# A nanobody interface with Cmr5, mutation by mutation

## The starting design

The starting design is a 118-residue nanobody that rests its three CDR loops and part of its framework against a mostly helical surface of Cmr5, a CRISPR type III-B/RAMP module-associated protein from Dethiosulfovibrio. Structures and outcomes alike are computed rather than measured, with each effect judged by comparing predicted interfaces.

Target sequence: MTVTREQCFAQRAFKAVSDRIDGFGGSDRDKKLKEYKSFVRSFPALIQSCGLAQALAFAISKNHGDVVEDLMATLDHQGNSQDFQESVRTCQLRDYMRKSREAMDAAGWVKRYADGLIEDKE

Starting nanobody sequence: QVKLEESGGGLVQAGGSLRLSCAASGRTFSINAVGWFRQTPGKERELVAAIIWSSGFTHYADSVKGRFTISRDNAKSTVYLQMNSLKPEDTAVYYCAAIDSVPEKRYWGPGTQVTVSS

Structure prediction before any mutation:
């Protein structure tokens, strides 16, 4: 059965967010989950407003390499975060625009599952 | 609207088994995933297991892997949680949650109590 790109993003984002939830532990688990969810909620809009390269740099500067990794998993990007960031910084404009659209869509799925699987601590 | 209703909770001795059901009704065609959560008094709900509606792809919390199995029955719009080898620390109120994609919203059931005695 052939799956769509959106179905692939959904499945990968589901796994990434689920694994992230399990990966946080210790006394700081609830704080880390809250920070992760809060950043993920804003990340698709950040990509849209600032562009992919700037959104990635901002995420790293705010200690949200976890969000970048989960985005990469959703995109099925091979390699580490630094390779991904370099590819975005050095690709041609057509590839940059395509990567930015795909990343915004993928980040949307990460946001959906973070909203759905992580409790609000209001 | 999506309405969820859990059943199958109760009292069981350690080492025993229970099967929880989460029946979905209403506009269920856009449900993307269903998760089981549990909550003890004074603590936040924690994710126990989740399943993607269309693909059947599953996820389990480390604390329940190998003991719990999540599954679904497409024809009945129902998700199950088979809980084996129950421990006293599994005692909690268990909630199902549906993750809807149109609209993007999470729906909760009212919960079902599971009590595991030693």
């Amino acid at each position: 059965m052939t799956v769509t790109r959106e179905q692939c993003f959904a499945q990968r984002a589901f796994k990434a967010v689920s694994d992230r939830i399990d990966g946080f532990g210790g006394s700081d688990r609830d704080k880390k989950l809250k920070e992760y969810k809060s950043f993920v909620r804003s990340f698709p809009a950040l990509i849209q407003s600032c562009g992919l390269a700037q959104a990635l740099a901002f995420a790293i500067s705010k200690n949200h390499g976890d969000v970048v990794e989960d985005l990469m998993a959703t995109l099925d990007h091979q390699g580490n975060s630094q390779d991904f960031q370099e590819s975005v910084r050095t690709c041609q404009l057509r590839d940059y625009m395509r990567k930015s659209r795909e990343a915004m869509d993928a980040a949307g799925w990460v946001k959906r599952y973070a909203d759905g699987l992580i409790e609000d601590k209001e | 609207q999506v309405k969820l209703e859990e059943s199958g909770g109760g009292l069981v001795q350690a080492g025993g088994s229970l099967r929880l059901s989460c029946a979905a009704s209403g506009r269920t065609f856009s449900i993307n995933a269903v998760g089981w959560f549990r909550q003890t008094p004074g603590k936040e709900r924690e994710l126990v297991a989740a399943i993607i509606w269309s693909s059947g792809f599953t996820h389990y919390a480390d604390s329940v892997k190998g003991r719990f199995t999540i599954s679904r029955d497409n024809a009945k719009s129902t998700v199950y949680l088979q809980m084996n080898s129950l421990k006293p620390e599994d005692t909690a109120v268990y909630y199902c949650a549906a993750i809807d994609s149109v609209p993007e919203k999470r729906y909760w059931g009212p919960g079902t109590q599971v009590t595991v005695s030693s």

Numbering is sequential along each chain and follows no antibody scheme. The binder's CDR2 gathers around target Phe14, while CDR1 reaches target Tyr113. CDR3 lies over target Gly116 and Leu117 at the end of a helix, and framework residues cover Leu117 and the loop that follows it. Every mutation is in the binder, and each trial is compared with the parent sequence, meaning the best design so far.

## The helix end and the Phe14 patch

Trial 1 makes Glu104Ile in CDR3, where the glutamate only grazes target Lys111. Predicted affinity is lower, and the mutation is dropped. The variant has no reliable pose from which to read new contacts. A negative charge may be useful near this basic part of the target even without close contact.

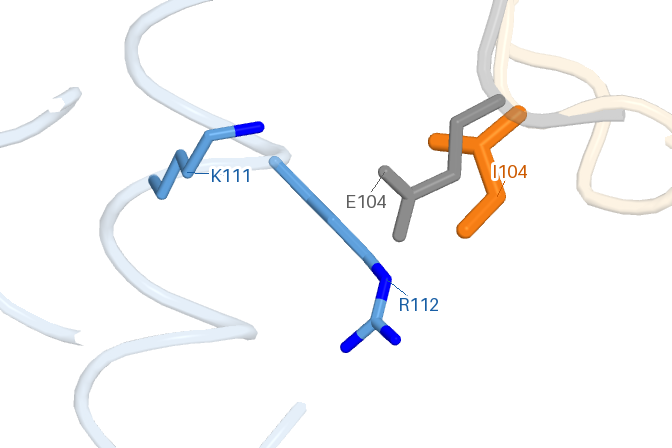
Glu104Ile overlaid on the parent pose near target Lys111 and Arg112, with the old side chain gray, the new one orange and target residues blue. Only one of the repeated predictions is pictured each time, with dashes for its possible hydrogen bonds; the description keeps to bonds found in a majority of the models.

Trial 2 combines Ala50Trp + Ile52Ser + Arg106Gly. In CDR2, Ala50 and Ile52 rest against target Phe14, and Ile52 also meets Gln11. Arg106 in CDR3 hydrogen-bonds to the target backbone at Asp115, Gly116 and Ile118, although it sits near the like charge of Lys37. The variant comes out far behind in the prediction and cannot be placed with confidence. Crowding at position 50, lost packing at 52 and lost hydrogen bonds at 106 are all plausible causes, which this trial cannot separate.

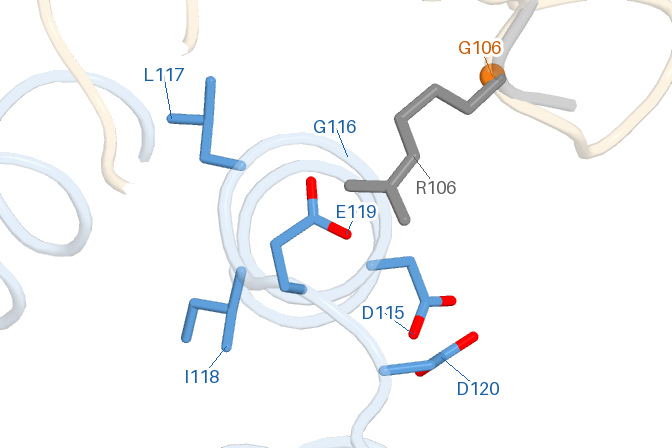
Arg106Gly overlaid on the parent pose, beside target residues Asp115 through Asp120.

Trial 3, Phe57Ser, replaces a CDR2 ring that lies against target Phe14 and Lys15. The modelled interaction gets weaker, and no dependable pose emerges. A small polar serine probably cannot provide the nonpolar cover that the ring gives Phe14.

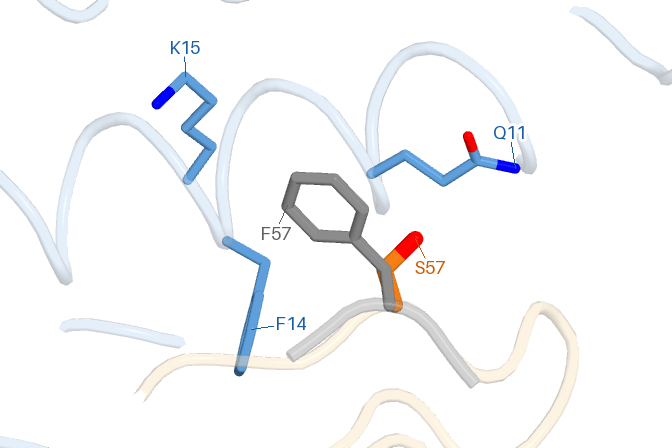
Phe57Ser with target Gln11, Phe14 and Lys15.

In trial 4, Ile99Thr alters the CDR3 side chain that covers target Gly116 and Leu117. Predicted affinity is much lower, and the new contacts are uncertain. Threonine keeps the branched shape but is shorter and carries a hydroxyl, which suggests that this spot depends on hydrophobic packing.

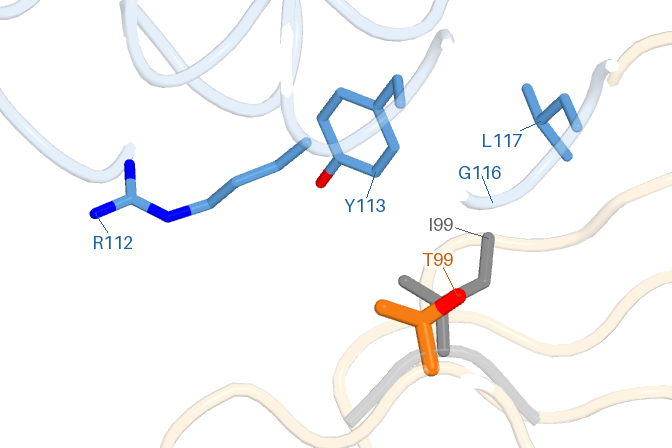
Ile99Thr overlaid on the parent pose, with target Arg112, Tyr113, Gly116 and Leu117.

Trial 5 introduces Asn32Ser + Ala50Met + Ile51Leu. Asn32 in CDR1 leans on target Tyr113 and hydrogen-bonds to it; Ala50 contacts target Phe14, which Ile51 only brushes. The prediction puts this variant far behind, without a trustworthy pose. Serine may be too short to keep the hydrogen bond, and methionine may crowd Phe14, but no single mutation can be blamed.

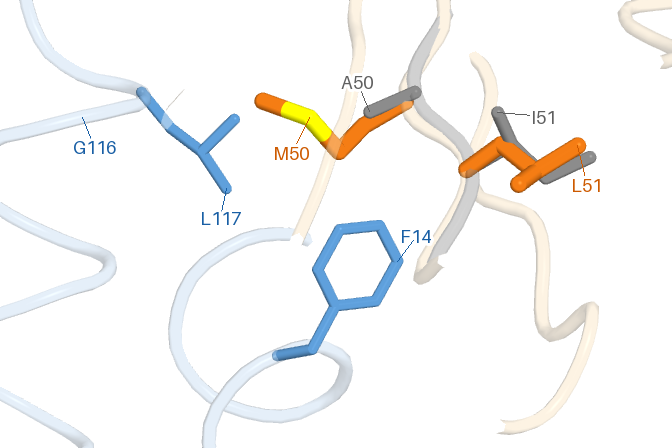
Ala50Met + Ile51Leu overlaid on the parent pose, with target Phe14, Gly116 and Leu117.

Trial 6 tests Ile51Phe alone, at the fringe of the contact with target Phe14. Predicted affinity is lower, and the variant's placement is unclear. So slight an original contact does not explain the result; the larger ring might instead disturb the way CDR2 sits on the nanobody's own core.

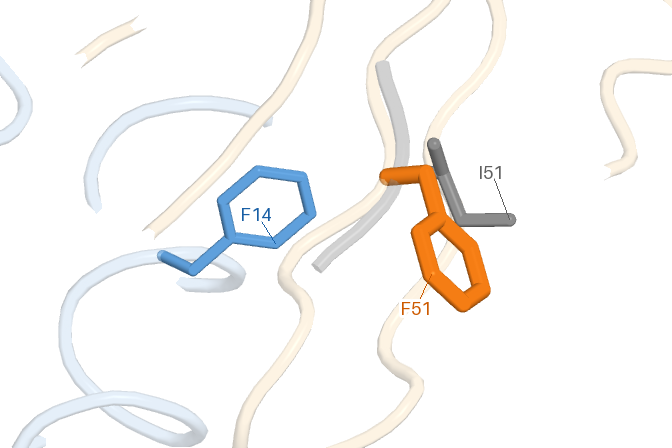
Ile51Phe overlaid on the parent pose near target Phe14.

Trial 7, Phe57His, exchanges the ring lying on target Phe14 and Lys15 for a smaller, polar one. The variant comes out behind in the prediction, with no convincing pose. Taken with the serine result, this suggests that hydrophobic character matters more here than having a ring.

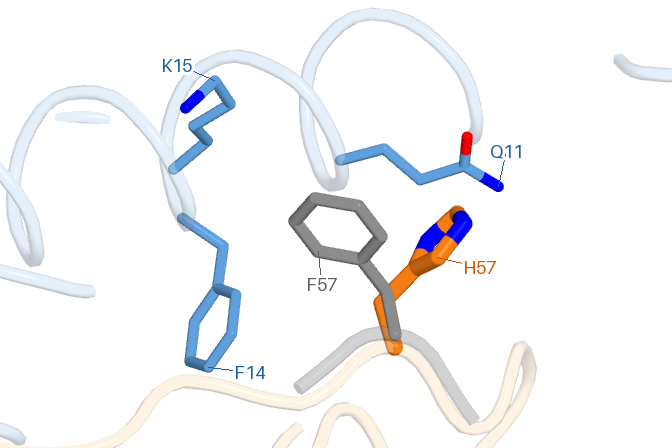
Phe57His beside target Gln11, Phe14 and Lys15.

Trial 8 puts an aliphatic side chain into the same contact with Phe57Leu. Predicted affinity is essentially unchanged, so the starting design remains the parent sequence. Leu57 keeps the contact with target Phe14 and meets Gln11 in place of Lys15. A nonpolar side chain appears sufficient, whether or not it is aromatic.

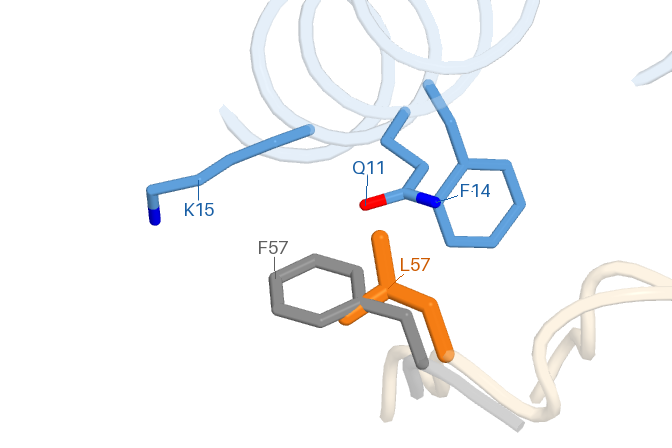
Phe57Leu among target Gln11, Phe14 and Lys15.

## The Trp109–Tyr113 face and the Phe14 patch

Trial 9 brings together Phe57Val + Ser101Phe + Arg106Lys. Phe57 lies on target Phe14 and Lys15, Ser101 in CDR3 has no consistent partner, and Arg106 bonds to the target backbone at the helix end. The modelled interaction gets stronger, and all three mutations enter the parent sequence.

Val57 still touches target Phe14, while Phe101 now packs against target Trp109, Arg112 and Tyr113. Lys106 keeps the backbone hydrogen bonds to target Asp115 and Gly116, loses the one to Ile118, and forms a salt bridge with Glu119; the nearby like charge of Lys37 is no longer a factor. Elsewhere, binder Glu44 gains contact with target Asp120 and a hydrogen bond to the Lys121 backbone, and binder Asp62 meets target Asp22. Binder Asn32 lets go of target Tyr113, as does Ile99 of Leu117. The added aromatic packing and better charge pairing may outweigh these losses, though no mutation is tested in isolation.

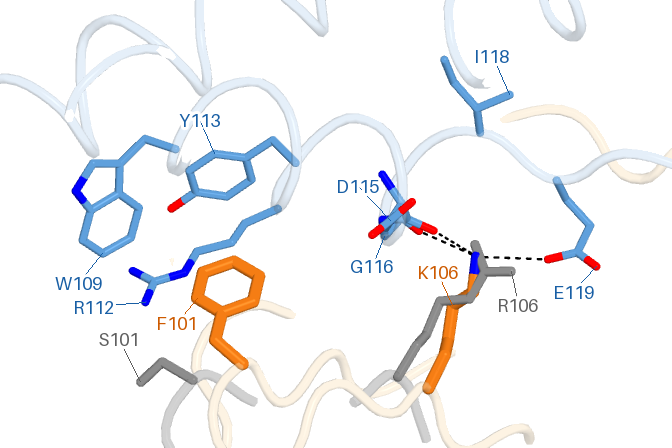
Arg106Lys + Ser101Phe with target Trp109, Arg112, Tyr113, Asp115, Gly116 and Glu119.

Trial 10 makes Ala50Ser + Thr58Asn + Phe101Tyr. Ala50 sits against target Phe14, Thr58 in CDR2 scarcely reaches it, and Phe101 covers target Trp109, Arg112 and Tyr113. Predicted affinity is much lower, and no reliable pose is found. Adding hydroxyls at two packing sites could be costly, because polar groups shed water on burial, but the change at position 58 could equally be responsible.

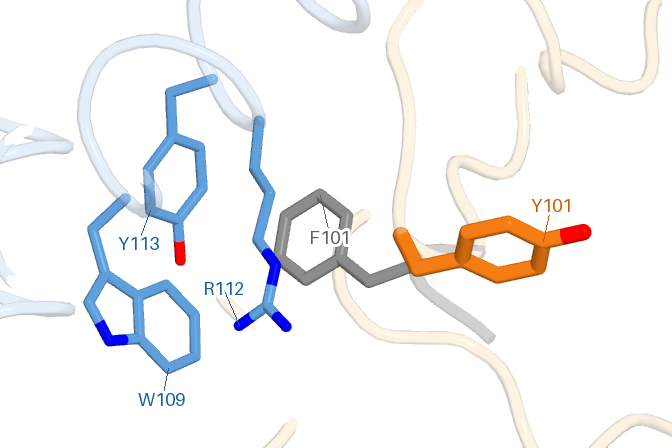
Phe101Tyr overlaid on the parent pose, with target Trp109, Arg112 and Tyr113.

Trial 11, Ala50Gly, removes the methyl group that touches target Phe14. This variant comes out ahead in the prediction and becomes the parent sequence. Gly50 hardly meets Phe14, but binder Asn32 regains its hydrogen bond to target Tyr113, binder Ile99 returns to target Leu117, and framework Phe37 reaches target Glu119. The extra room may let the nanobody settle more closely across the whole site.

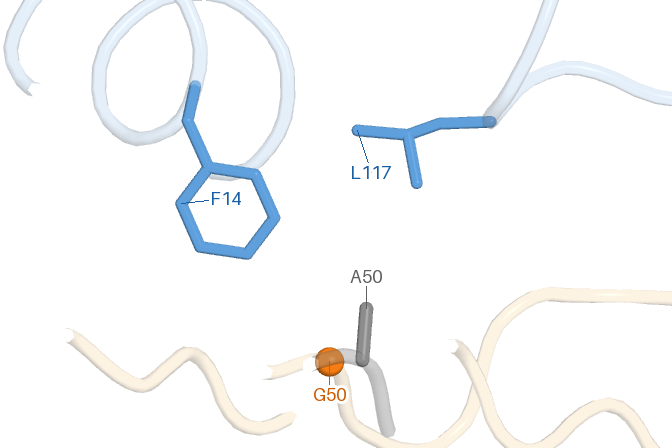
Ala50Gly with target Phe14 and Leu117.

## The helix end and the interface rim

In trial 12, Ile99Leu shifts the branch point of the side chain over target Gly116 and Leu117. Predicted affinity is higher, and the mutation is carried forward. Leu99 has the same partners, so the contacts alone do not explain the gain. Leucine's shape may better fit the shallow surface that a glycine leaves on a helix.

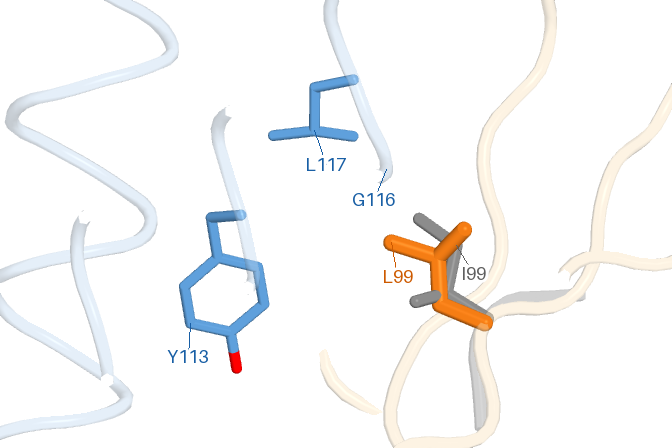
Ile99Leu with target Tyr113, Gly116 and Leu117.

Trial 13, Lys106Ser, shortens a side chain that lies on target Gly116, hydrogen-bonds to its backbone and pairs with Glu119. The modelled interaction gets much weaker, leaving no dependable pose. Serine presumably lacks both the reach and the positive charge that suit an acidic neighbour and the exposed carbonyls at a helix end.

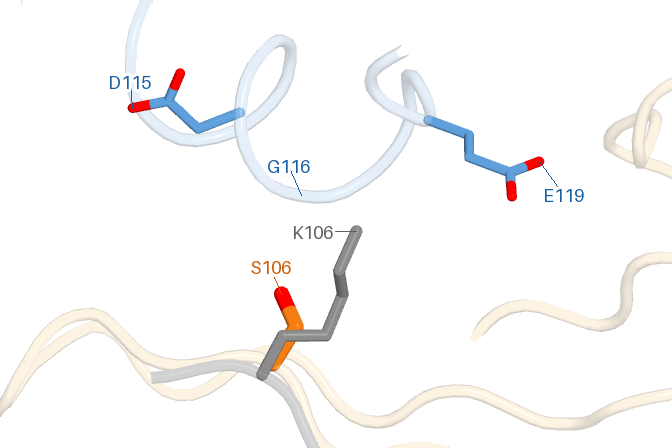
Lys106Ser beside target Asp115, Gly116 and Glu119.

Trial 14 makes Thr58Tyr, at a CDR2 position with only glancing contact to target Phe14. The variant falls far behind in the prediction and cannot be reliably positioned. The contacts offer no clear explanation, although a bulky ring might alter the strand that presents binder Val57 and His59 to the target.

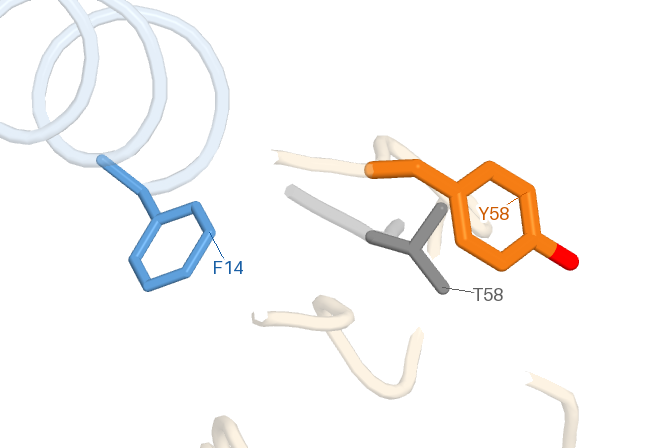
Thr58Tyr near target Phe14.

Trial 15 combines Ser55Asn + Leu99Phe + Phe101Leu. Ser55 in CDR2 skims target Gln11, Leu99 covers Gly116 and Leu117, and Phe101 lies on the target's Trp109–Tyr113 face. Predicted affinity is far lower, and the new contacts cannot be established. Swapping the aliphatic and aromatic side chains may overfill one site and underfill the other, though a contribution from Asn55 cannot be excluded.

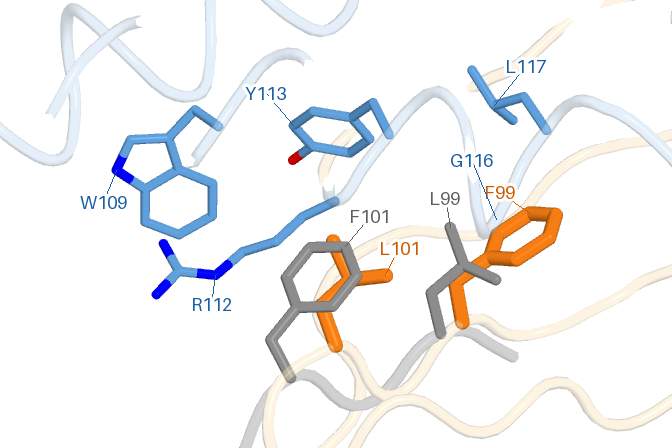
Phe101Leu + Leu99Phe with target Trp109, Arg112, Tyr113, Gly116 and Leu117.

Trial 16, Pro103Arg, changes a CDR3 residue with no lasting target contact. The two designs come out about level in the prediction, and the parent sequence is kept. Arg103 likewise finds no steady partner. Its neighbour Glu104 loses a salt bridge with target Arg112 but also escapes the like charge of target Asp115, and these effects may roughly cancel.

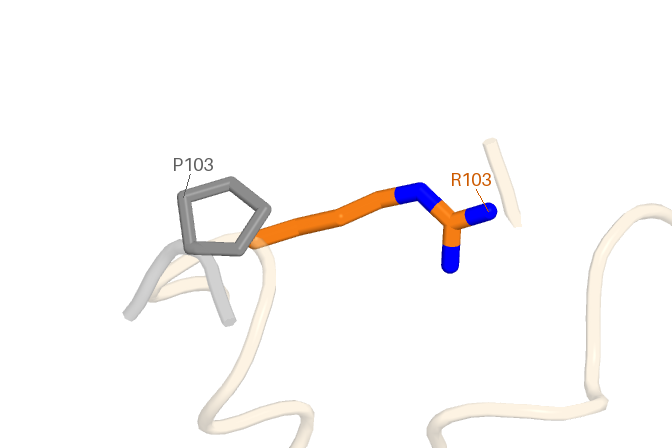
Pro103Arg, with no target residue near enough to be drawn.

Trial 17 introduces Asn32Asp + Ile51Arg + Leu99Tyr. Asn32 hydrogen-bonds to target Tyr113, Ile51 brushes target Phe14, and Leu99 rests on target Gly116 and Leu117. The modelled interaction gets far weaker, and there is no credible pose. The new charges may be poorly accommodated, or tyrosine may be too large and polar for position 99; the effects cannot be disentangled.

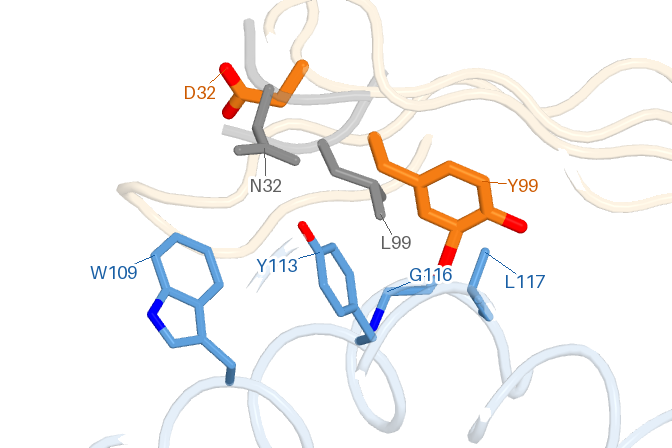
Leu99Tyr + Asn32Asp with target Trp109, Tyr113, Gly116 and Leu117.

## The whole interface

The best design is the one from trial 12, which carries Ala50Gly + Phe57Val + Ile99Leu + Ser101Phe + Arg106Lys. Its predicted affinity is much higher than that of the starting design, and its interface is modelled with moderate confidence.

Final nanobody sequence: QVKLEESGGGLVQAGGSLRLSCAASGRTFSINAVGWFRQTPGKERELVAGIIWSSGVTHYADSVKGRFTISRDNAKSTVYLQMNSLKPEDTAVYYCAALDFVPEKKYWGPGTQVTVSS

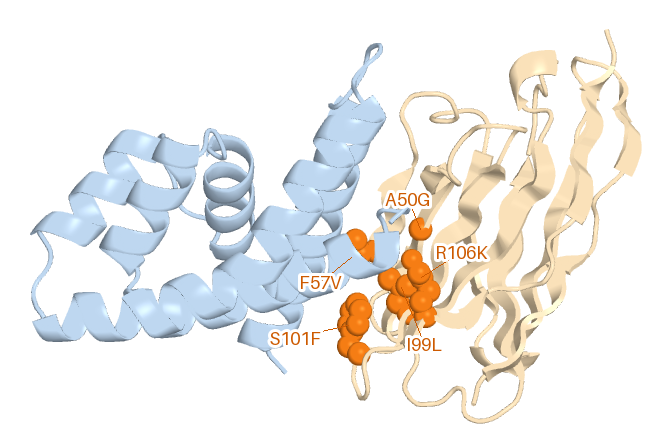
The final complex, with the target pale blue, the binder pale orange and side chains that differ from the start as orange spheres.

In CDR3, the predictions favor an aliphatic side chain at position 99 over target Gly116 and Leu117, with leucine the best of those tried. They also favor a long, positive side chain at 106, where lysine reaches the target's Gly116 backbone and Glu119. Phenylalanine at 101 covers target Trp109, Arg112 and Tyr113, although its individual contribution is untested. Glutamate is preferred to isoleucine at 104, where it pairs with target Lys111 and Arg112 in the final model.

Around target Phe14, the predictions favor glycine at binder position 50 and a nonpolar residue at 57, alongside the retained Ile52 and His59. Binder Asn32 supplies a hydrogen bond to target Tyr113. Framework Phe37, Glu44, Arg45, Leu47 and Trp108 cover target Leu117 and the loop from Glu119 to Lys121, though no trial probes them.

The changes to avoid, on these predictions, are polar residues at 57 or 99, a short neutral residue at 106, and aromatic bulk at 51 or 58, even though those two positions hardly touch the target. Large side chains at 50 and rings at 99 also look unfavorable, but that evidence comes only from combined mutations.